# Tuning a minibinder against a DUF4357 protein

The starting design is a 90-residue minibinder that lays its strands against a DUF4357 domain-containing protein from Succinivibrionaceae.

Target sequence: MSRDDKVSFIVDSNGRKTHAVIPMDAYQEILNLQTILKSSFELDEKETYYFSVKGVNASGFPVGKRSTPSFMLNKGSMISPKCANSLRQQVVDIRNVLIENGTMSYDSKLNCYILNESYMTTSPSFAASLVAGNNRSGLDVWTTKDGYSLKDSGYGPHGKEEQF

Starting binder: MKKIFEQELPEYVARNKKGDWRFRTKLQIFENKDGSLIIILRVPIKVGDKEGYQIFIFTVPADEDPNLDLILNVQGLEVPIKFSMKRVNQ

This is the structural model for those sequences.
């Protein structure tokens, strides 16, 4: 290895190389190049879907594969102030993180949380469950302004269990 | 929990036919009362002209140092994260 490559090694007591040490600039350039070569970022905005339940209103849109979309919750969406006992733990955990890191904050006048930033959820059902504070099927409850659900619009696994 | 560390990671550039998208992941570390850590990576994302975040959560037991060496999948992009920190006298 030449010194112009700027790679050093950490060796153990037996002289075996266990780690390579490179400058952070060089490491970062390698990672950036790998990312550029592997994928392109071509996501387009989709039609907005709405969900209203017990005094909270939220909006968002599906992202990615139509059979198993992610769901982006829009900034300004209202989130239920309370969780049902049956709410999936992963939704409860995310709720707590969003509160603690400031992504959503409680509004005492509205008695709900407000998203301060748009937040990408793993699925429409996850998003709906977060909004409602209880488990929901996202393919049914997210609807366009014209009343078409995500399921009506062709999202979902076509007769297989909706992914959470 | 109590936030004990926050830093933006180096800038990342995603390129496509429409141009470049540049962003910085924010690293946040919270400490629980038992000394365990919660590490949050807040990754900016963009869909069309709308901006938002994707959030990744990792936990570290109380008797271990934080050590992240992983590749995140963010909207089909592989975003590498490498971060290490030594805990000092507790």
């Amino acid at each position: 290895m030449s010194r112009d490559d700027k790679v050093s090694f950490i060796v153990d007591s037996n002289g075996r190389k266990t780690h390579a040490v490179i400058p952070m600039d060089a490491y970062q350039e390698i990672l950036n190049l790998q990312t550029i070569l592997k994928s392109s970022f071509e996501l387009d905005e989709k039609e907005t879907y709405y969900f209203s339940v017990k005094g909270v209103n939220a909006s968002g849109f599906p992202v990615g594969k139509r059979s198993t979309p992610s769901f982006m919750l829009n900034k300004g969406s209202m989130i239920s102030p309370k969780c049902a006992n049956s709410l999936r733990q992963q939704v409860v955990d995310i709720r707590n993180v969003l509160i603690e890191n400031g992504t959503m904050s409680y509004d005492s006048k509205l008695n709900c949380y407000i998203l301060n930033e748009s937040y990408m959820t793993t699925s429409p059902s996850f998003a709906a469950s977060l909004v409602a504070g209880n488990n929901r099927s996202g393919l049914d409850v997210w609807t366009t302004k014209d009343g078409y659900s995500l399921k009506d619009s062709g999202y979902g696994p076509h007769g297989k269990e909706e992914q959470f | 929990m109590k936030k004990i560390f926050e830093q933006e990671l180096p800038e990342y550039v995603a390129r496509n036919k429409k141009g470049d998208w540049r962003f910085r992941t924010k690293l946040q570390i919270f400490e629980n009362k038992d000394g365990s850590l919660i590490i949050i990576l807040r990754v900016p994302i963009k869909v069309g002209d709308k901006e938002g975040y994707q959030i990744f959560i990792f936990t570290v037991p109380a008797d271990e140092d934080p050590n992240l060496d992983l590749i995140l999948n963010v909207q089909g992009l592989e975003v590498p994260i490498k971060f290490s920190m030594k805990r000092v006298n507790q």

All structures here are predicted, and every binding outcome is computed from them rather than measured.

Binder Y53 forms backbone hydrogen bonds with target S118 and M120, as binder G48 does with target L43. Binder I45 and V47 cover a hydrophobic patch of target F61, V63, M72 and M120, while binder F30, I40 and I57 face the target helix around V97.

Each mutant is built on and compared with the parent sequence, the best design so far. Swaps always name binder residues.

## The central strands and their surroundings

My guess from the predictions is that I45->V, K46->R, G52->D and I57->L together weaken binding greatly. No reliable pose emerges, so contacts cannot explain the drop or single out a swap. The parent sequence stays.

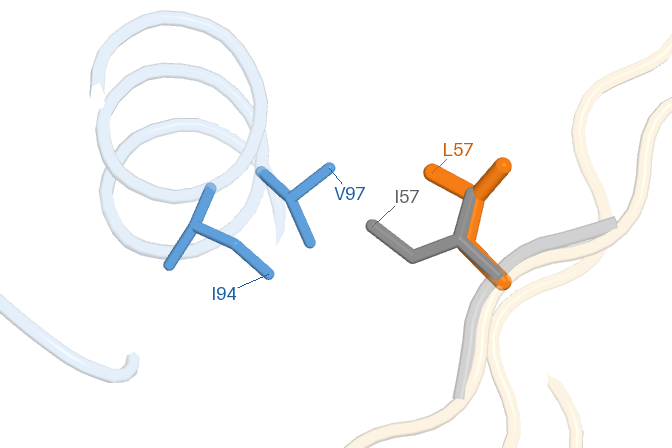
I57->L overlaid on the parent pose near target I94 and V97, with the old side chain gray, the new orange and target residues blue. These views use one predicted model apiece and draw its polar contacts as dashes; the text counts only contacts that most of the models share.

Here's what I57->L alone does to this binder: it raises predicted affinity. Isoleucine rests on target V97, whereas leucine meets target D93 and I94. The pose shifts, bringing binder F5 and L9 into contact too. Leucine branches farther from the backbone, which may suit this helix better. The swap is carried forward.

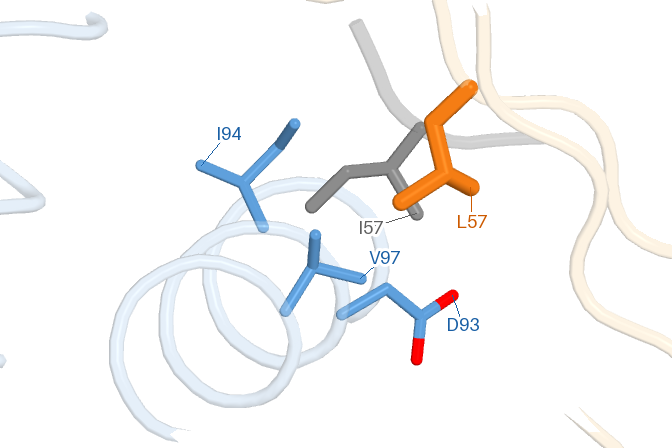
I57->L in the new pose, with target D93, I94 and V97.

Our calculations indicate that K86->Y is roughly neutral toward complex formation. This loop lysine touches target K6 and shares a backbone hydrogen bond with target V7, which tyrosine only grazes. Those contacts appear dispensable, and the swap is not kept.

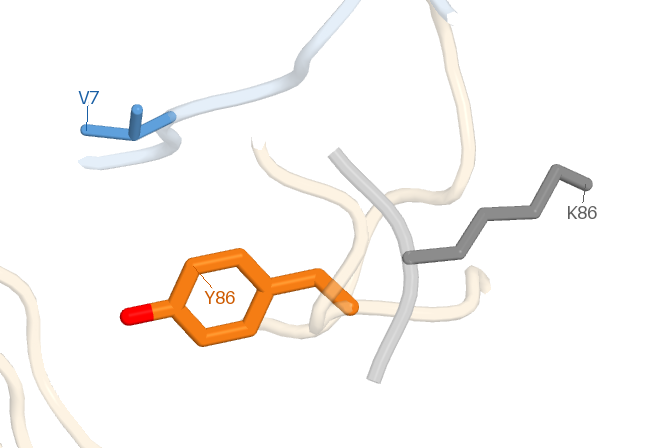
K86->Y in the new pose, beside target V7.

Per the model, Y53->I probably enhances recognition of the target. The backbone hydrogen bonds survive while the side chain moves from target E117 to target T103 and Y119. Binder R42 gains a salt bridge with target E117. A compact, strand-favoring side chain plausibly fits better and leaves that glutamate accessible. I53 joins the parent sequence.

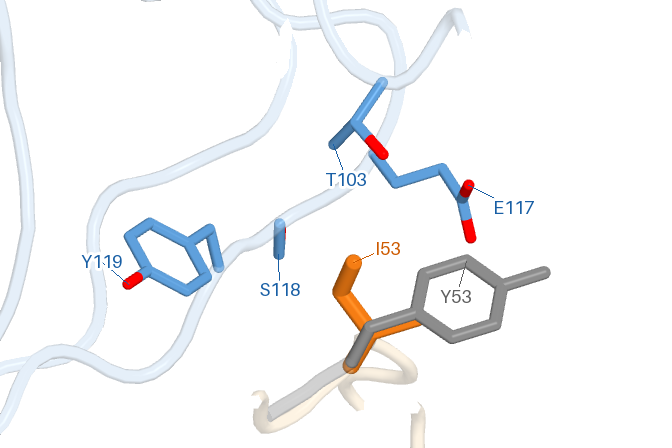
Y53->I among target T103, E117, S118 and Y119.

Going by the model, I expect V47->I, K50->E, I53->Y and V88->I to weaken binding sharply. Position 47 trades target L43, D44 and F61 for M120, position 50 loses its hydrogen bond to target N74, and position 88 remains out of contact. Restoring tyrosine undoes the previous gain, though the other swaps may add to the cost. None is kept.

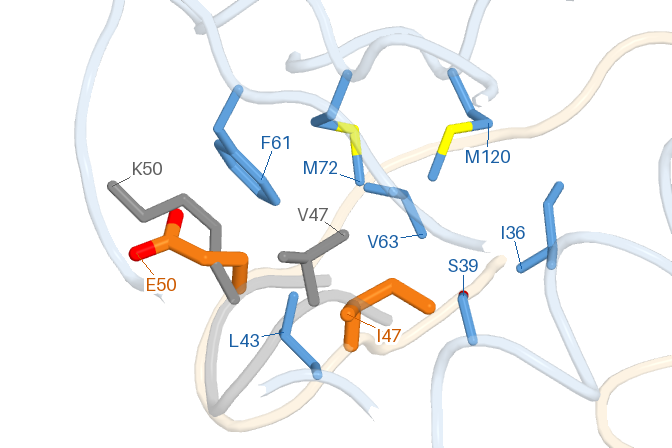
V47->I and K50->E, with target L43, F61, V63 and M120.

## Facing the helix around target D93 and V97

Here's what T59->K does: it leaves predicted affinity about the same. Threonine skims target D93, while lysine forms a salt bridge with it. The cost of stripping water from both charges may offset the attraction. The parent sequence retains threonine.

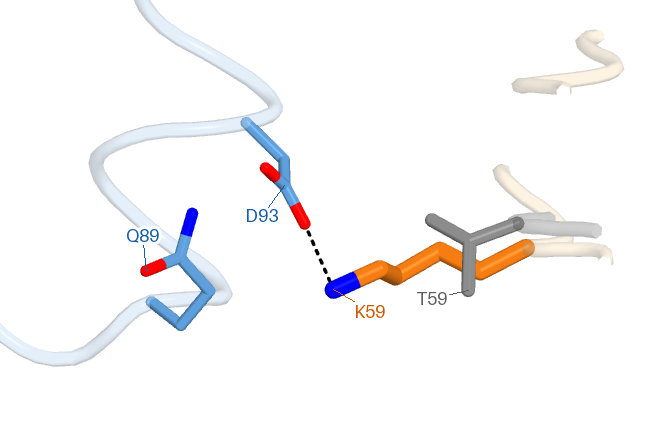
T59->K beside target Q89 and D93.

In our calculations, I40->A is about neutral toward complex formation. Alanine no longer reaches target V97, but binder L57 picks up that contact, perhaps compensating. The swap is not adopted here.

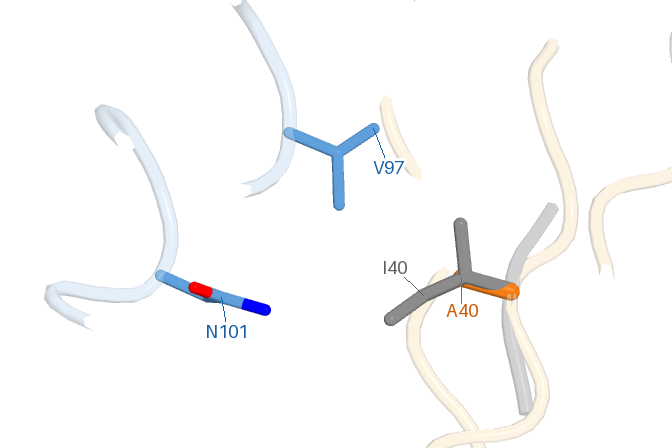
I40->A, with target V97 and N101.

## Loops and strands across the binding face

Per the model, combining L9->R, G19->I, E31->N and K82->Y probably impairs recognition. Loop residue L9 loses its hold on target I30, a hydrophobic partner unlikely to suit arginine. The other positions have little or no contact beforehand, but the pose shifts and blame remains uncertain. The mutant is dropped.

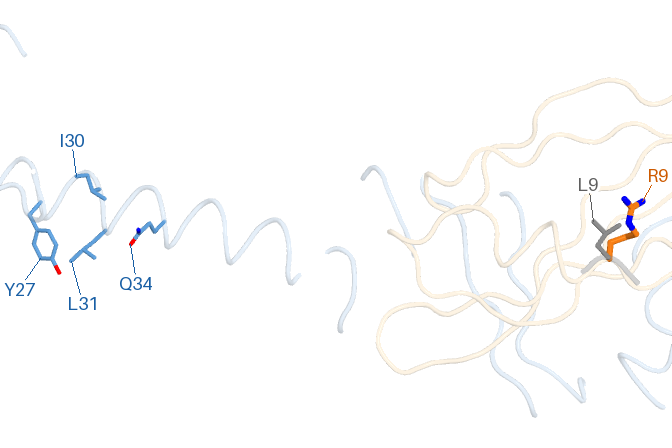
L9->R near target Y27, I30, L31 and Q34.

My prediction is that L27->V, G52->L, I55->Y and S84->V weaken binding severely. The model cannot place this mutant reliably, so its contacts are unknown. In the parent sequence, I55 nestles against target I94 and Y119, where tyrosine may be too bulky. Both mutants that lack a reliable pose replace G52, hinting at tight space there, though neither isolates it. Nothing carries forward.

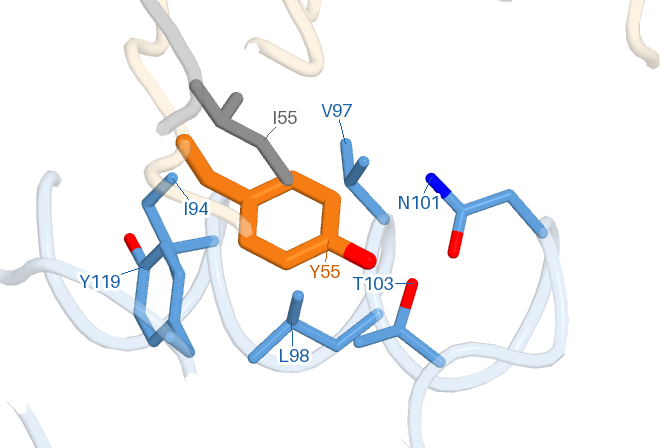
I55->Y overlaid on the parent pose, among target I94, V97, L98 and Y119.

Here's what L9->Q, D20->V, F30->T and G48->N do together: they lower predicted affinity substantially. Positions 9 and 20 keep their partners, but threonine loses the ring's contacts with target V97 and E100. Asparagine touches target D44 and E45 without glycine's backbone bond to target L43, perhaps because the loop needs glycine's flexibility. Either loss could matter, and the parent sequence stands.

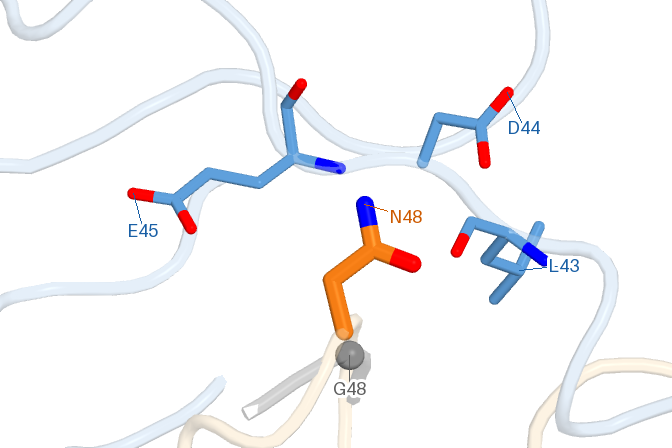
G48->N beside target L43, D44 and E45.

Our calculations indicate that F30->Y, V47->I, K50->E and I53->K strongly disfavor complex formation. Binder K53 gains a salt bridge with target E117 but abandons target T103 and Y119, and binder Y30 slips off target V97 and E100. Again, position 47 loses target D44 and position 50 loses target N74. Glutamate may also be repelled by nearby target E45. No single cause is isolated, and the mutant is set aside.

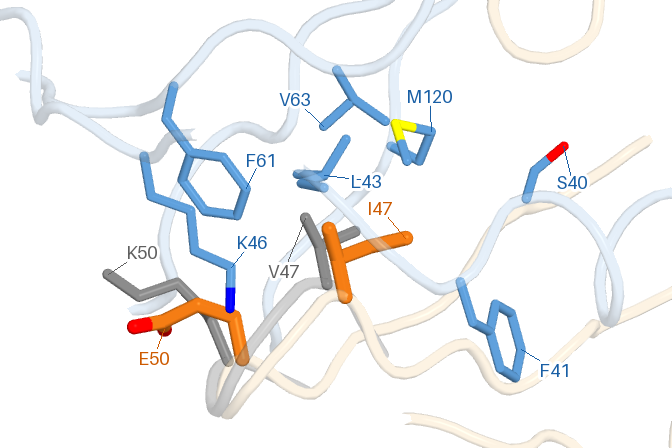
V47->I and K50->E near target F41, L43, F61, V63 and M120.

Per the model, I81->V probably leaves recognition intact. On this strand, isoleucine brushes target E29, while valine sits against target L33. The new hydrophobic contact brings no clear benefit, so isoleucine stays.

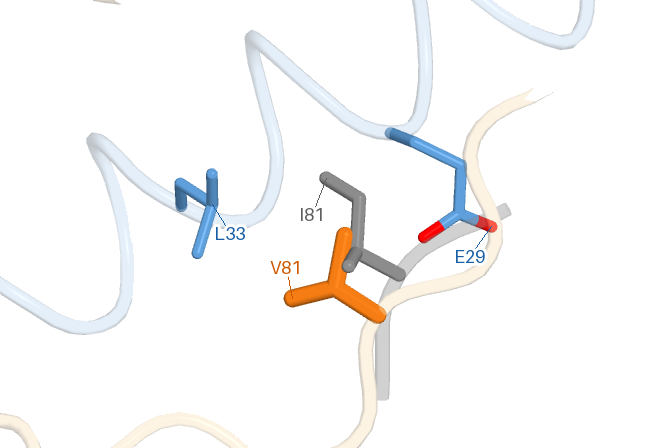
I81->V, with target E29 and L33.

My guess from the modelling is that I40->A, I45->V, T59->K and R87->V strengthen binding. Binder A40 releases target V97, binder V45 keeps target M120 but loses M72, and binder K59 pairs with target D93. Position 87 makes no lasting contact either way. The swaps at 40 and 59 are each neutral alone, and the contacts do not explain the joint gain. All four enter the parent sequence.

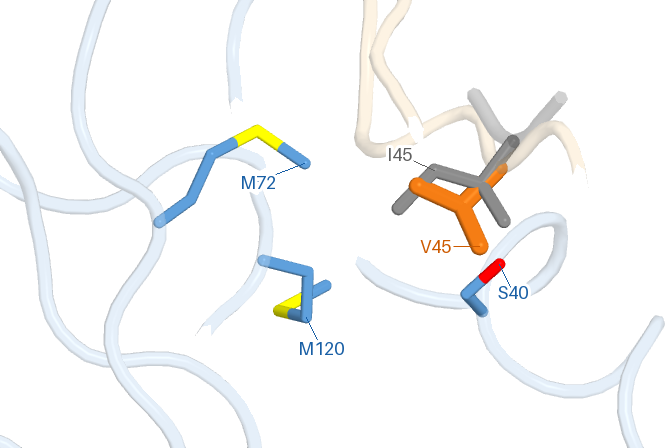
I45->V near target S40, M72 and M120.

## Polar contacts and the outer strand

Here's what K50->S, K82->R, M85->K and Q90->H do: they keep predicted affinity roughly unchanged. Serine replaces the salt bridge to target E45 with a hydrogen bond and still meets target F61, suggesting that positive charge is optional here. The other new side chains make at most glancing contact in a shifted pose. None is retained.

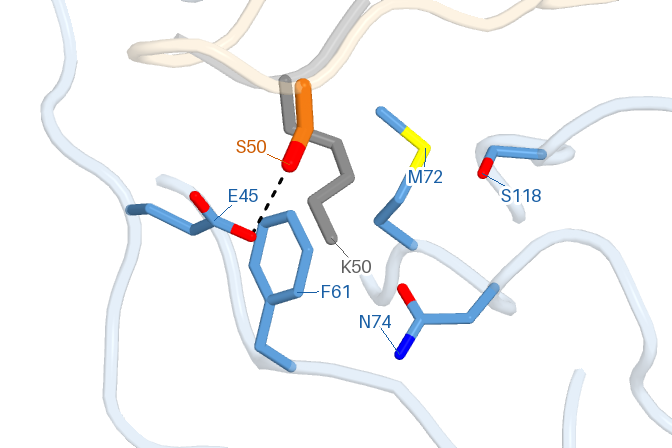
K50->S, with target E45, F61 and N74.

By our calculations, T25->I is essentially neutral toward complex formation. This loop position loses its hydrogen bonds to target Q34, and the pose shifts. Such bonds may be worth little when water can replace them. Threonine stays.

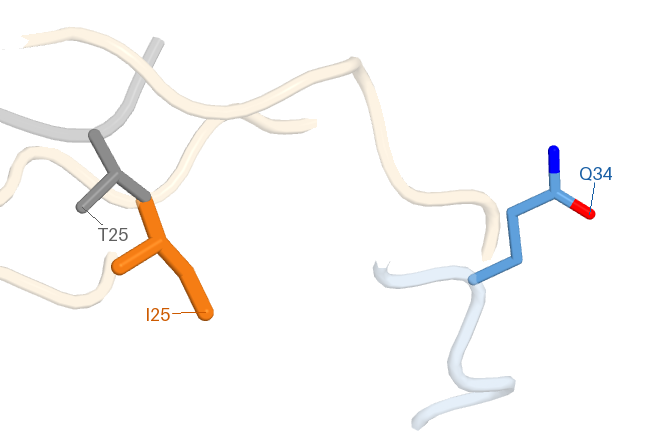
T25->I beside target Q34.

Per the model, S84->R probably makes little difference to recognition. Serine lightly touches target P23, and arginine, in a shifted pose, just reaches target F9. This strand position seems peripheral, and the parent sequence is unchanged.

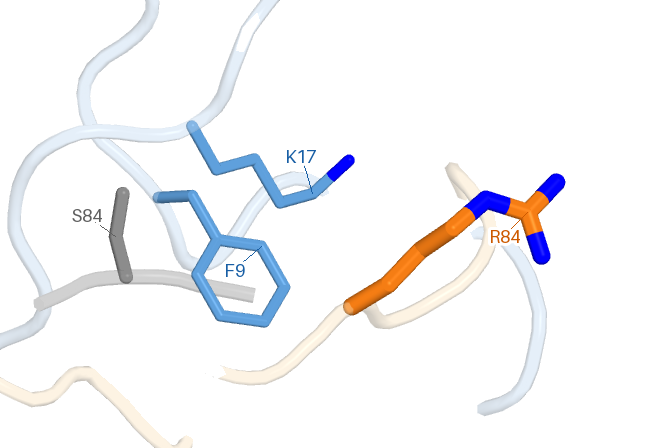
S84->R in the new pose, near target F9 and K17.

## The whole interface

The best design carries I40->A, I45->V, Y53->I, I57->L, T59->K and R87->V, and is predicted to bind far better than the start.

Final binder: MKKIFEQELPEYVARNKKGDWRFRTKLQIFENKDGSLIIALRVPVKVGDKEGIQIFLFKVPADEDPNLDLILNVQGLEVPIKFSMKVVNQ

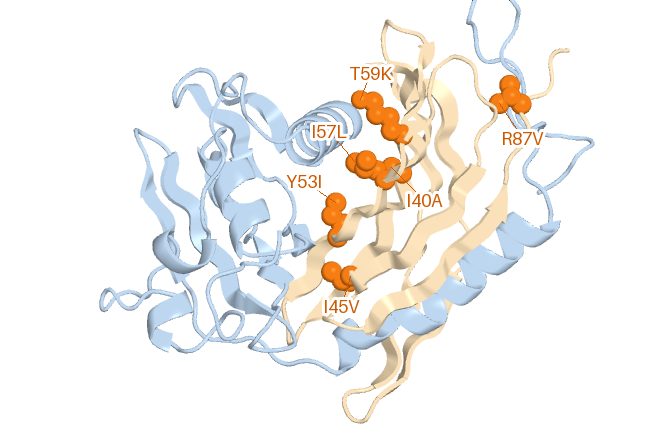
The final complex, with the target pale blue, the binder pale orange and side chains that differ from the start as orange spheres.

The predictions favor a binder that pairs its backbone with target S118 and M120 and supports that pairing with aliphatic side chains. The clearest preferences are isoleucine at 53, against target T103 and Y119, and leucine at 57, against target D93, I94 and V97. Small hydrophobic residues at 40 and 45, lysine at 59 and valine at 87 are favored as a group.

Less certainly, because the evidence comes from combined swaps, the predictions favor keeping binder L9, F30, V47 and I55 on their hydrophobic partners, glycine at 48 and 52, and lysine or serine at 50. They argue against tyrosine or lysine at 53, extra bulk at 52 or 55, and an acid at 50. Added salt bridges and swaps along the outer strand offer little predicted gain on their own.